The binder, a nanobody, covered one face of a helix and the edge of a neighbouring strand on its target, a glutaredoxin family protein from Burkholderia. This surface was acidic and polar at one end and ran into a hydrophobic stretch of valine, alanine and proline.

Target sequence: MAFTLYGRGWCHLCDEMQVALAPVAAEFHLPVTVIDIDTDPALVERYDEDVPVLLLDGVEMCRHRFDEGAVRTALSRRPAGSGA

Starting nanobody: QVQLVESGGGLVQAGGSLRLSCAASGYTSDIYIMGWFRQAPGKEREGVAAMKIITGTALYADSVKGRFTISRDKGKNTVYLQMDSLKPEDTATYYCAAFLGYDYREYEVQWGQGTQVTVSS

All structures and the effect of every swap were computed predictions, with nothing measured. Residues were numbered sequentially along each chain, without an antibody numbering scheme.

## Mutant 1: positions 33 and 59

The binder received threonine in place of Ile33 in CDR1 and isoleucine in place of Leu59 in CDR2. Both original residues lay against target Val19, and Leu59 also met target Glu16 and Ala20. The predicted consequence for complex formation was a large loss. No reliable binding arrangement emerged. Either swap could have disturbed the hydrophobic cover over target Val19, and neither was kept.

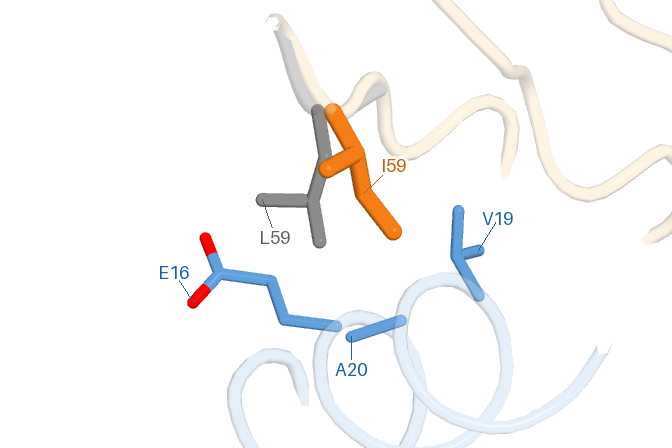
Isoleucine (orange) in place of binder Leu59 (gray), overlaid on the earlier pose, with target Glu16, Val19 and Ala20 in blue. These views use one predicted model apiece and draw its polar contacts as dashes; a bond that most other predictions lack is treated as absent in the text.

## Mutant 2: position 52

Serine went in place of Lys52, a CDR2 residue that formed a salt bridge with target Asp15 and a hydrogen bond with target Gln18. Modelled recognition of the target was poorer. Ser52 only grazed target Val19, although binder Val109 gained contact with target Ala26. Serine probably lacked the reach and charge to serve the helix's acidic end.

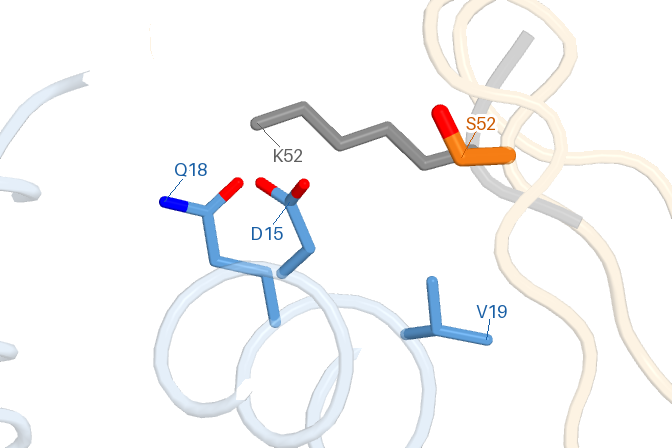
Serine in place of binder Lys52, with target Asp15, Gln18 and Val19.

## Mutant 3: positions 57 and 105

This mutant had arginine in place of Thr57 in CDR2 and isoleucine in place of Arg105 in CDR3. Thr57 had touched target His12 and Glu16 and hydrogen-bonded to target Asp15, while Arg105 had brushed target Val32. The pair was predicted to reduce affinity sharply. The binder's placement became uncertain. Crowding by the long arginine was plausible, but neither swap was tested alone.

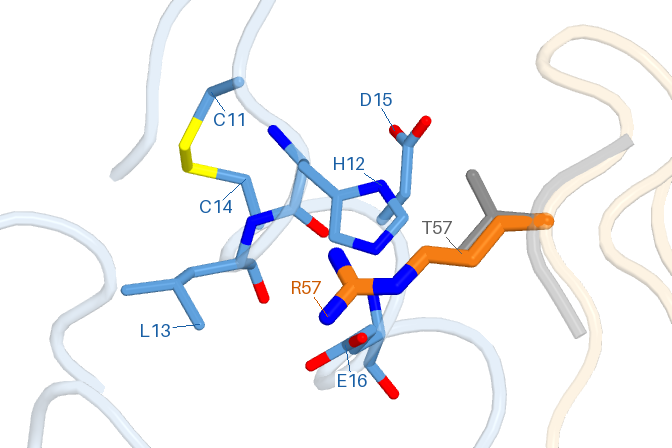
Arginine in place of binder Thr57, overlaid on the earlier pose, with target residues Cys11 through Glu16.

## Mutant 4: position 58

Proline went in place of Ala58, a CDR2 residue without consistent target contact. Computed affinity fell far below that of the best design so far, and no dependable complex appeared. Lost contacts could not explain this, but proline may have distorted the backbone between binder Thr57 and Leu59, which both touched the helix.

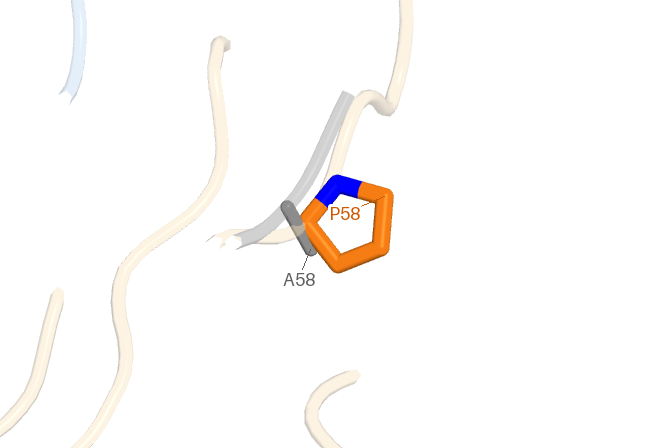
Proline in place of binder Ala58, overlaid on the earlier pose.

## Mutant 5: position 99

The swap was methionine in place of Phe99, whose ring in CDR3 rested on target Ala22, Pro23 and Ala26. Predicted binding deteriorated severely, leaving the binder without a well-defined position. A flexible chain probably covered this patch of small side chains less well than a flat ring.

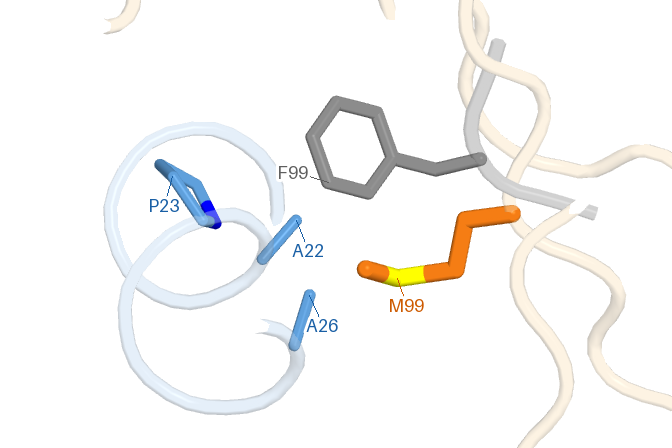
Methionine in place of binder Phe99, with target Ala22, Pro23 and Ala26.

## Mutant 6: position 104

Arginine went in place of Tyr104, a CDR3 residue lying against target Thr33. This binder was predicted to roughly match the best design so far, and the swap was not kept. Arg104 only skimmed target Val32, suggesting that the tyrosine's contact had contributed little.

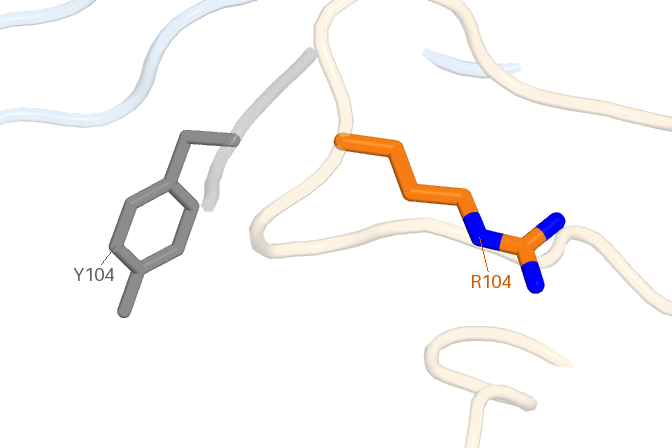
Arginine in place of binder Tyr104, with the old binder overlaid on the new pose.

## Mutant 7: position 59

The binder received lysine in place of Leu59, which had covered target Glu16, Val19 and Ala20. The result was a loss in predicted complex formation. Lys59 kept only the Val19 and Ala20 contacts. Binder Ile33 gained target Gln18, but packing disappeared between binder Thr55 and target Asp15 and between binder Tyr107 and target Ala22. Lysine's hydrocarbon stem seemed only a partial substitute for leucine.

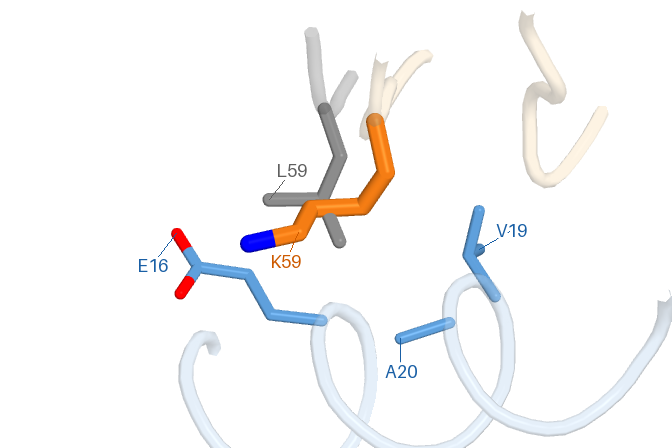
Lysine in place of binder Leu59, with target Glu16, Val19 and Ala20.

## Mutant 8: position 107

Aspartate went in place of Tyr107, which reached from CDR3 to target Ala22 on the helix and Val32 on the strand. Predicted recognition was far poorer, with no trustworthy docking arrangement. Burying a carboxylate between these nonpolar residues would probably have stripped it of water without offering a partner.

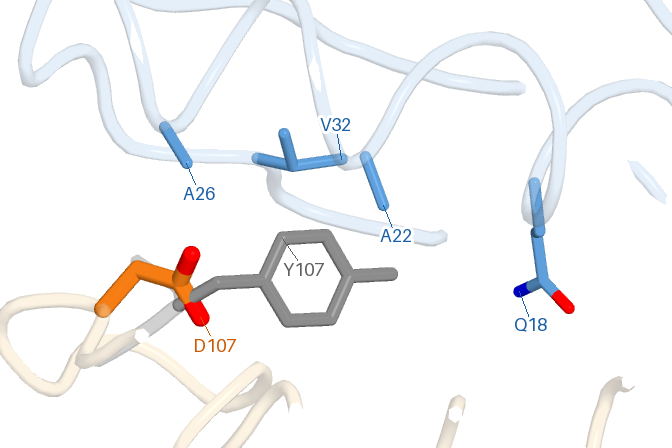
Aspartate in place of binder Tyr107, overlaid on the earlier pose, with target Gln18, Ala22, Ala26 and Val32.

## Mutant 9: positions 33 and 106

This mutant combined glutamine in place of Ile33 with aspartate in place of Glu106 in CDR3. The old residues had touched target Val19 and Pro31, respectively. Together the swaps greatly reduced expected affinity, and the complex could not be modelled with confidence. Added polarity beside target Val19 was one possible cause, though this pair could not establish it.

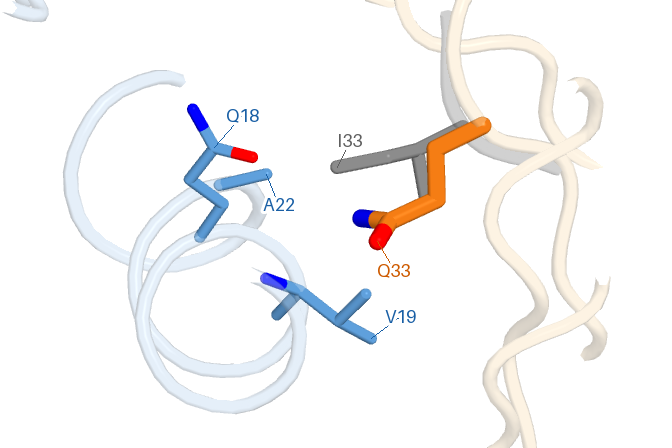
Glutamine in place of binder Ile33, overlaid on the earlier pose, with target Gln18, Val19 and Ala22.

## Mutant 10: position 99

Tryptophan went in place of Phe99, the binder's ring over target Ala22, Pro23 and Ala26. Predicted affinity decreased relative to the best design so far. Trp99 kept those contacts and hydrogen-bonded to the Ala22 backbone, and binder Ile33 gained target Gln18. However, binder Tyr32 lost its hydrogen bond to that glutamine, and binder Tyr107 left target Ala22. The larger ring apparently suited the patch better than methionine had, but unsettled its neighbours.

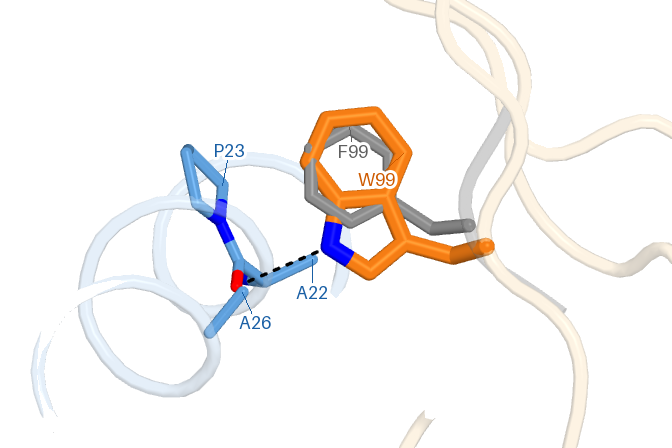
Tryptophan in place of binder Phe99, with target Ala22, Pro23 and Ala26.

## Mutant 11: position 33

Glutamine in place of Ile33, which lay on target Val19, was now the binder's only swap. Modelled binding deteriorated steeply, and no credible placement emerged. This swap was therefore sufficient for a loss like that of mutant 9, probably because a polar amide was ill suited to the nonpolar valine.

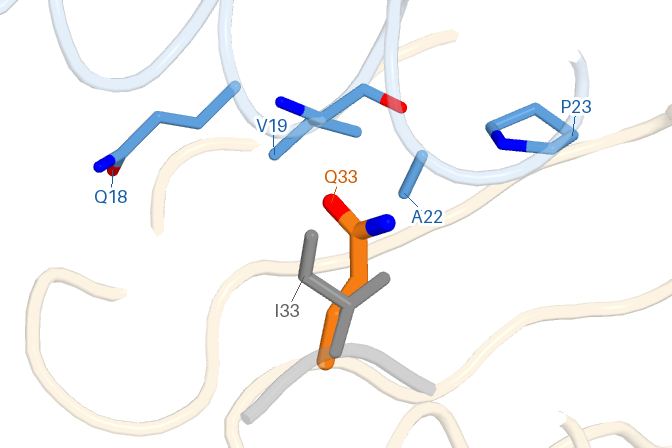
Glutamine in place of binder Ile33, overlaid on the earlier pose, with target Gln18, Val19, Ala22 and Pro23.

## Mutant 12: position 59

Aspartate went in place of Leu59, the binder's contact with target Glu16, Val19 and Ala20. This mutant was predicted to underperform the best design so far by a wide margin. Its position on the target was unresolved. Aspartate likely both removed hydrophobic cover and repelled target Glu16, which would explain why it fared worse than lysine.

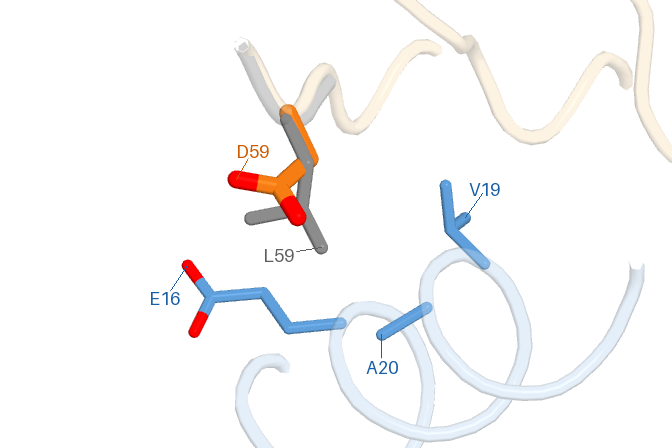
Aspartate in place of binder Leu59, overlaid on the earlier pose, with target Glu16, Val19 and Ala20.

## Mutant 13: position 32

The swap was phenylalanine in place of Tyr32, a CDR1 residue that leaned on target Gln18 and hydrogen-bonded to it. The predicted consequence was a gain in complex formation, making this the best design so far. Phe32 still rested on the glutamine, without the hydrogen bond. The hydroxyl thus seemed dispensable, although the contacts did not explain why removing it helped.

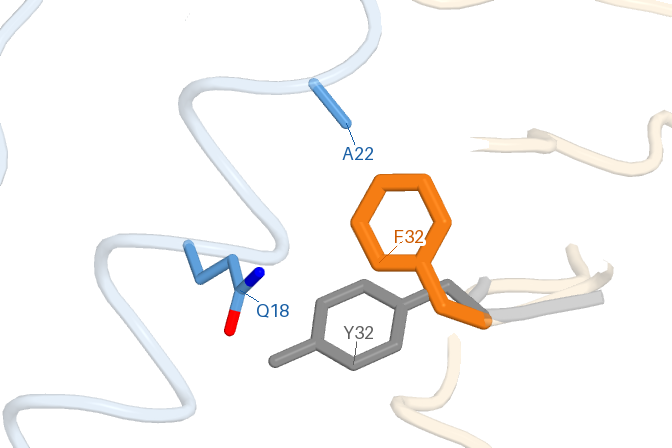
Phenylalanine in place of binder Tyr32, with target Gln18 and Ala22.

## Mutant 14: positions 58 and 102

The Phe32 binder received asparagine in place of Ala58 and isoleucine in place of Tyr102 in CDR3. The old residues had only brushed target Glu16 and Val32, respectively. Computed recognition was much poorer. The binder shifted, with Asn58 grazing target His12 and Ile102 making no lasting contact. Its framework Phe37 gained target Val19 and Ala22, but its Glu44 approached the like-charged target Glu27. Binder Phe32 and Lys52 lost their hold on target Gln18, and binder Thr55 its hydrogen bond to target Asp15. The shift probably caused the loss, but could not be assigned to either swap.

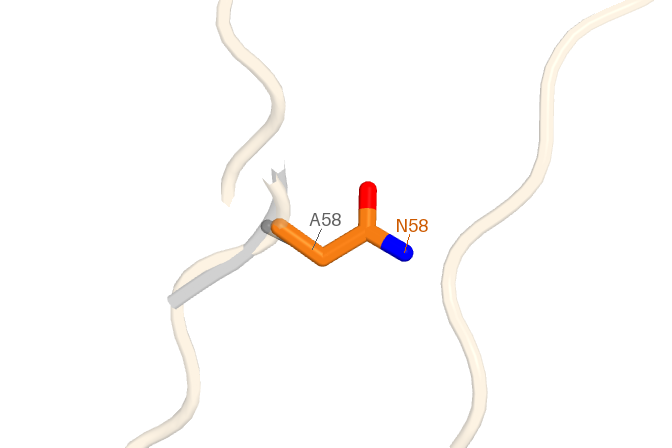
Asparagine in place of binder Ala58, with the old binder overlaid on the new pose.

## Mutant 15: positions 59 and 104

Tyrosine went in place of Leu59, which covered target Glu16, Val19 and Ala20, and methionine in place of Tyr104, which met target Thr33. The pair was predicted to reduce affinity strongly. In a shifted complex, Tyr59 traded target Glu16 for a hydrogen bond to target Glu68, and Met104 lay on target Gln18, Ala22 and Val32. Binder Asp62 neared the like-charged Glu68, while binder Phe32 and Phe99 lost target Gln18 and Pro23, respectively. Extra bulk at position 59 may have moved the binder, though methionine could have contributed.

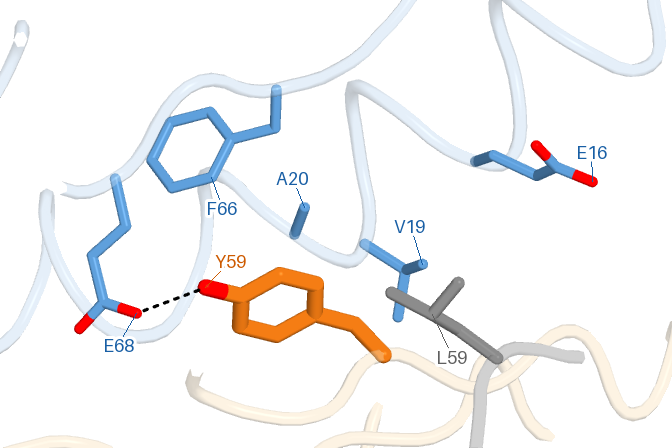
Tyrosine in place of binder Leu59, with target Glu16, Val19, Ala20, Phe66 and Glu68.

## Mutant 16: position 102

The binder received threonine in place of Tyr102, which scarcely reached target Val32. Predicted binding held about steady, and the tyrosine was retained. Thr102 made the same marginal contact, while binder Thr57 gained target His12 and binder Tyr107 hydrogen-bonded to target Gln18. Position 102 seemed to contribute little in this design.

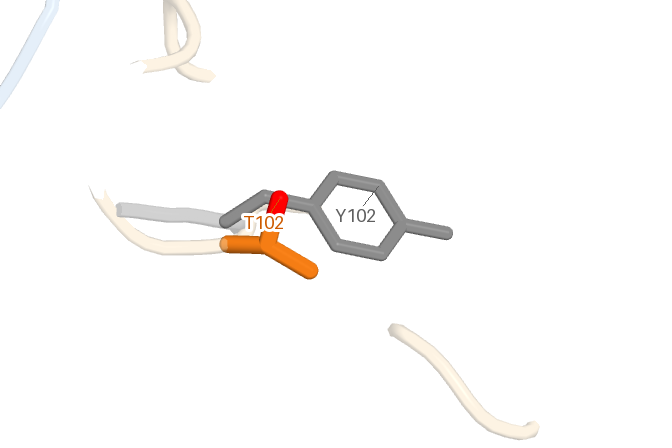
Threonine in place of binder Tyr102.

## Mutant 17: position 107

Lysine went in place of Tyr107, which now lay against target Ala22, Ala25 and Val32. This binder was predicted to fall far short of the best design so far and could not be placed reliably. With aspartate also disfavored, this nonpolar site appeared to reject either charge.

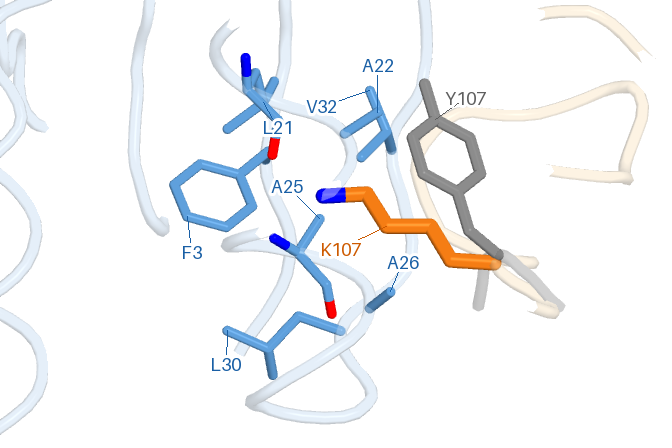
Lysine in place of binder Tyr107, overlaid on the earlier pose, with target residues including Ala22, Ala25, Ala26 and Val32.

## Mutant 18: positions 33 and 104

This mutant had valine in place of Ile33, which touched target Gln18 and Val19, and threonine in place of Tyr104, which touched target Thr33. Modelled complex formation showed a gain, and both swaps were carried forward. Val33 sat on target Val19 and Ala22, while Thr104 kept the Thr33 contact and formed a backbone-to-backbone hydrogen bond with target Val32. Binder Asp103 and Tyr107 bonded to the backbone of target Val34 and Leu30, respectively, and binder Phe32 reached target Ala22. Smaller side chains may have let CDR3 settle along the strand, but neither swap could be credited alone.

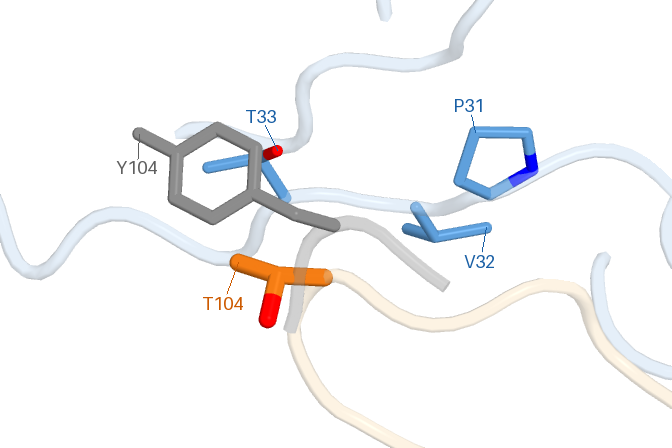
Threonine in place of binder Tyr104, with target Pro31, Val32 and Thr33.

## Mutant 19: position 107

Valine went in place of Tyr107, which by now touched target Ala22, Ala25, Ala26 and Val32 and shared a backbone hydrogen bond with target Leu30. Predicted affinity increased over the best design so far, and the swap was kept. Val107 preserved all of these except the Ala22 contact. Binder Tyr102 now lay on target Gln18 and hydrogen-bonded to the backbone of target Gln18 and Ala22, although binder Phe32 lost Ala22 and binder Thr104 lost its strand contacts. Valine probably kept the site hydrophobic while making room for Tyr102.

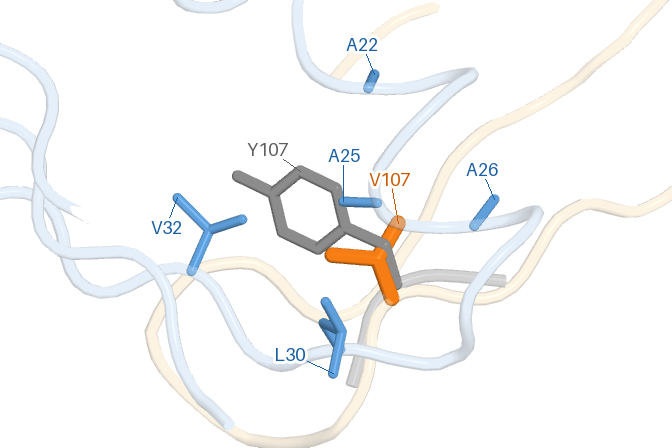
Valine in place of binder Tyr107, with target Ala22, Ala25, Ala26, Leu30 and Val32.

## The resulting design

Mutant 19 was the best overall, carrying Phe32, Val33, Thr104 and Val107. It was predicted to bind far better than the starting nanobody, with a confidently modelled interface.

Final sequence: QVQLVESGGGLVQAGGSLRLSCAASGYTSDIFVMGWFRQAPGKEREGVAAMKIITGTALYADSVKGRFTISRDKGKNTVYLQMDSLKPEDTATYYCAAFLGYDTREVEVQWGQGTQVTVSS

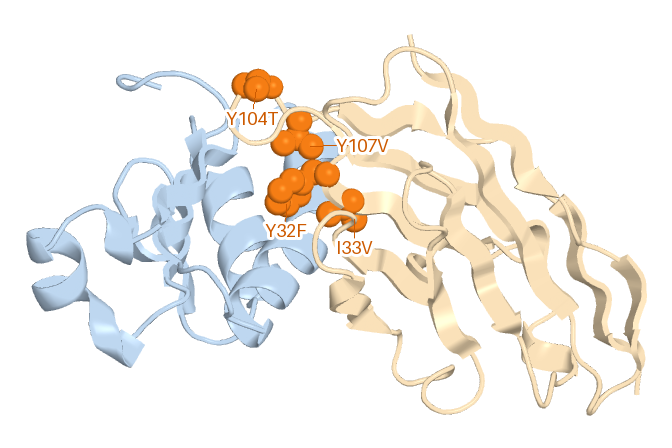
The whole final complex, with the target pale blue, the binder pale orange and the side chains that differ from the start as orange spheres.

At the helix's acidic end, the predictions favored a long, positive side chain at binder position 52, joined around target Asp15 by hydrogen bonds from binder Thr55 and Thr57. Further along, they favored nonpolar binder residues of fitting size: Phe32 on target Gln18, Val33 and Leu59 around target Val19, and Phe99 with the unvaried Phe37 on target Pro23. Between helix and strand, they favored a compact hydrophobic residue at binder position 107, with Tyr102 alongside and CDR3 hydrogen-bonding to the target's backbone. Binder position 104 was comparatively tolerant.

The predictions argued against charge at binder positions 59 and 107, glutamine at 33, serine at 52, proline at 58, and either a flexible chain or a larger ring at 99.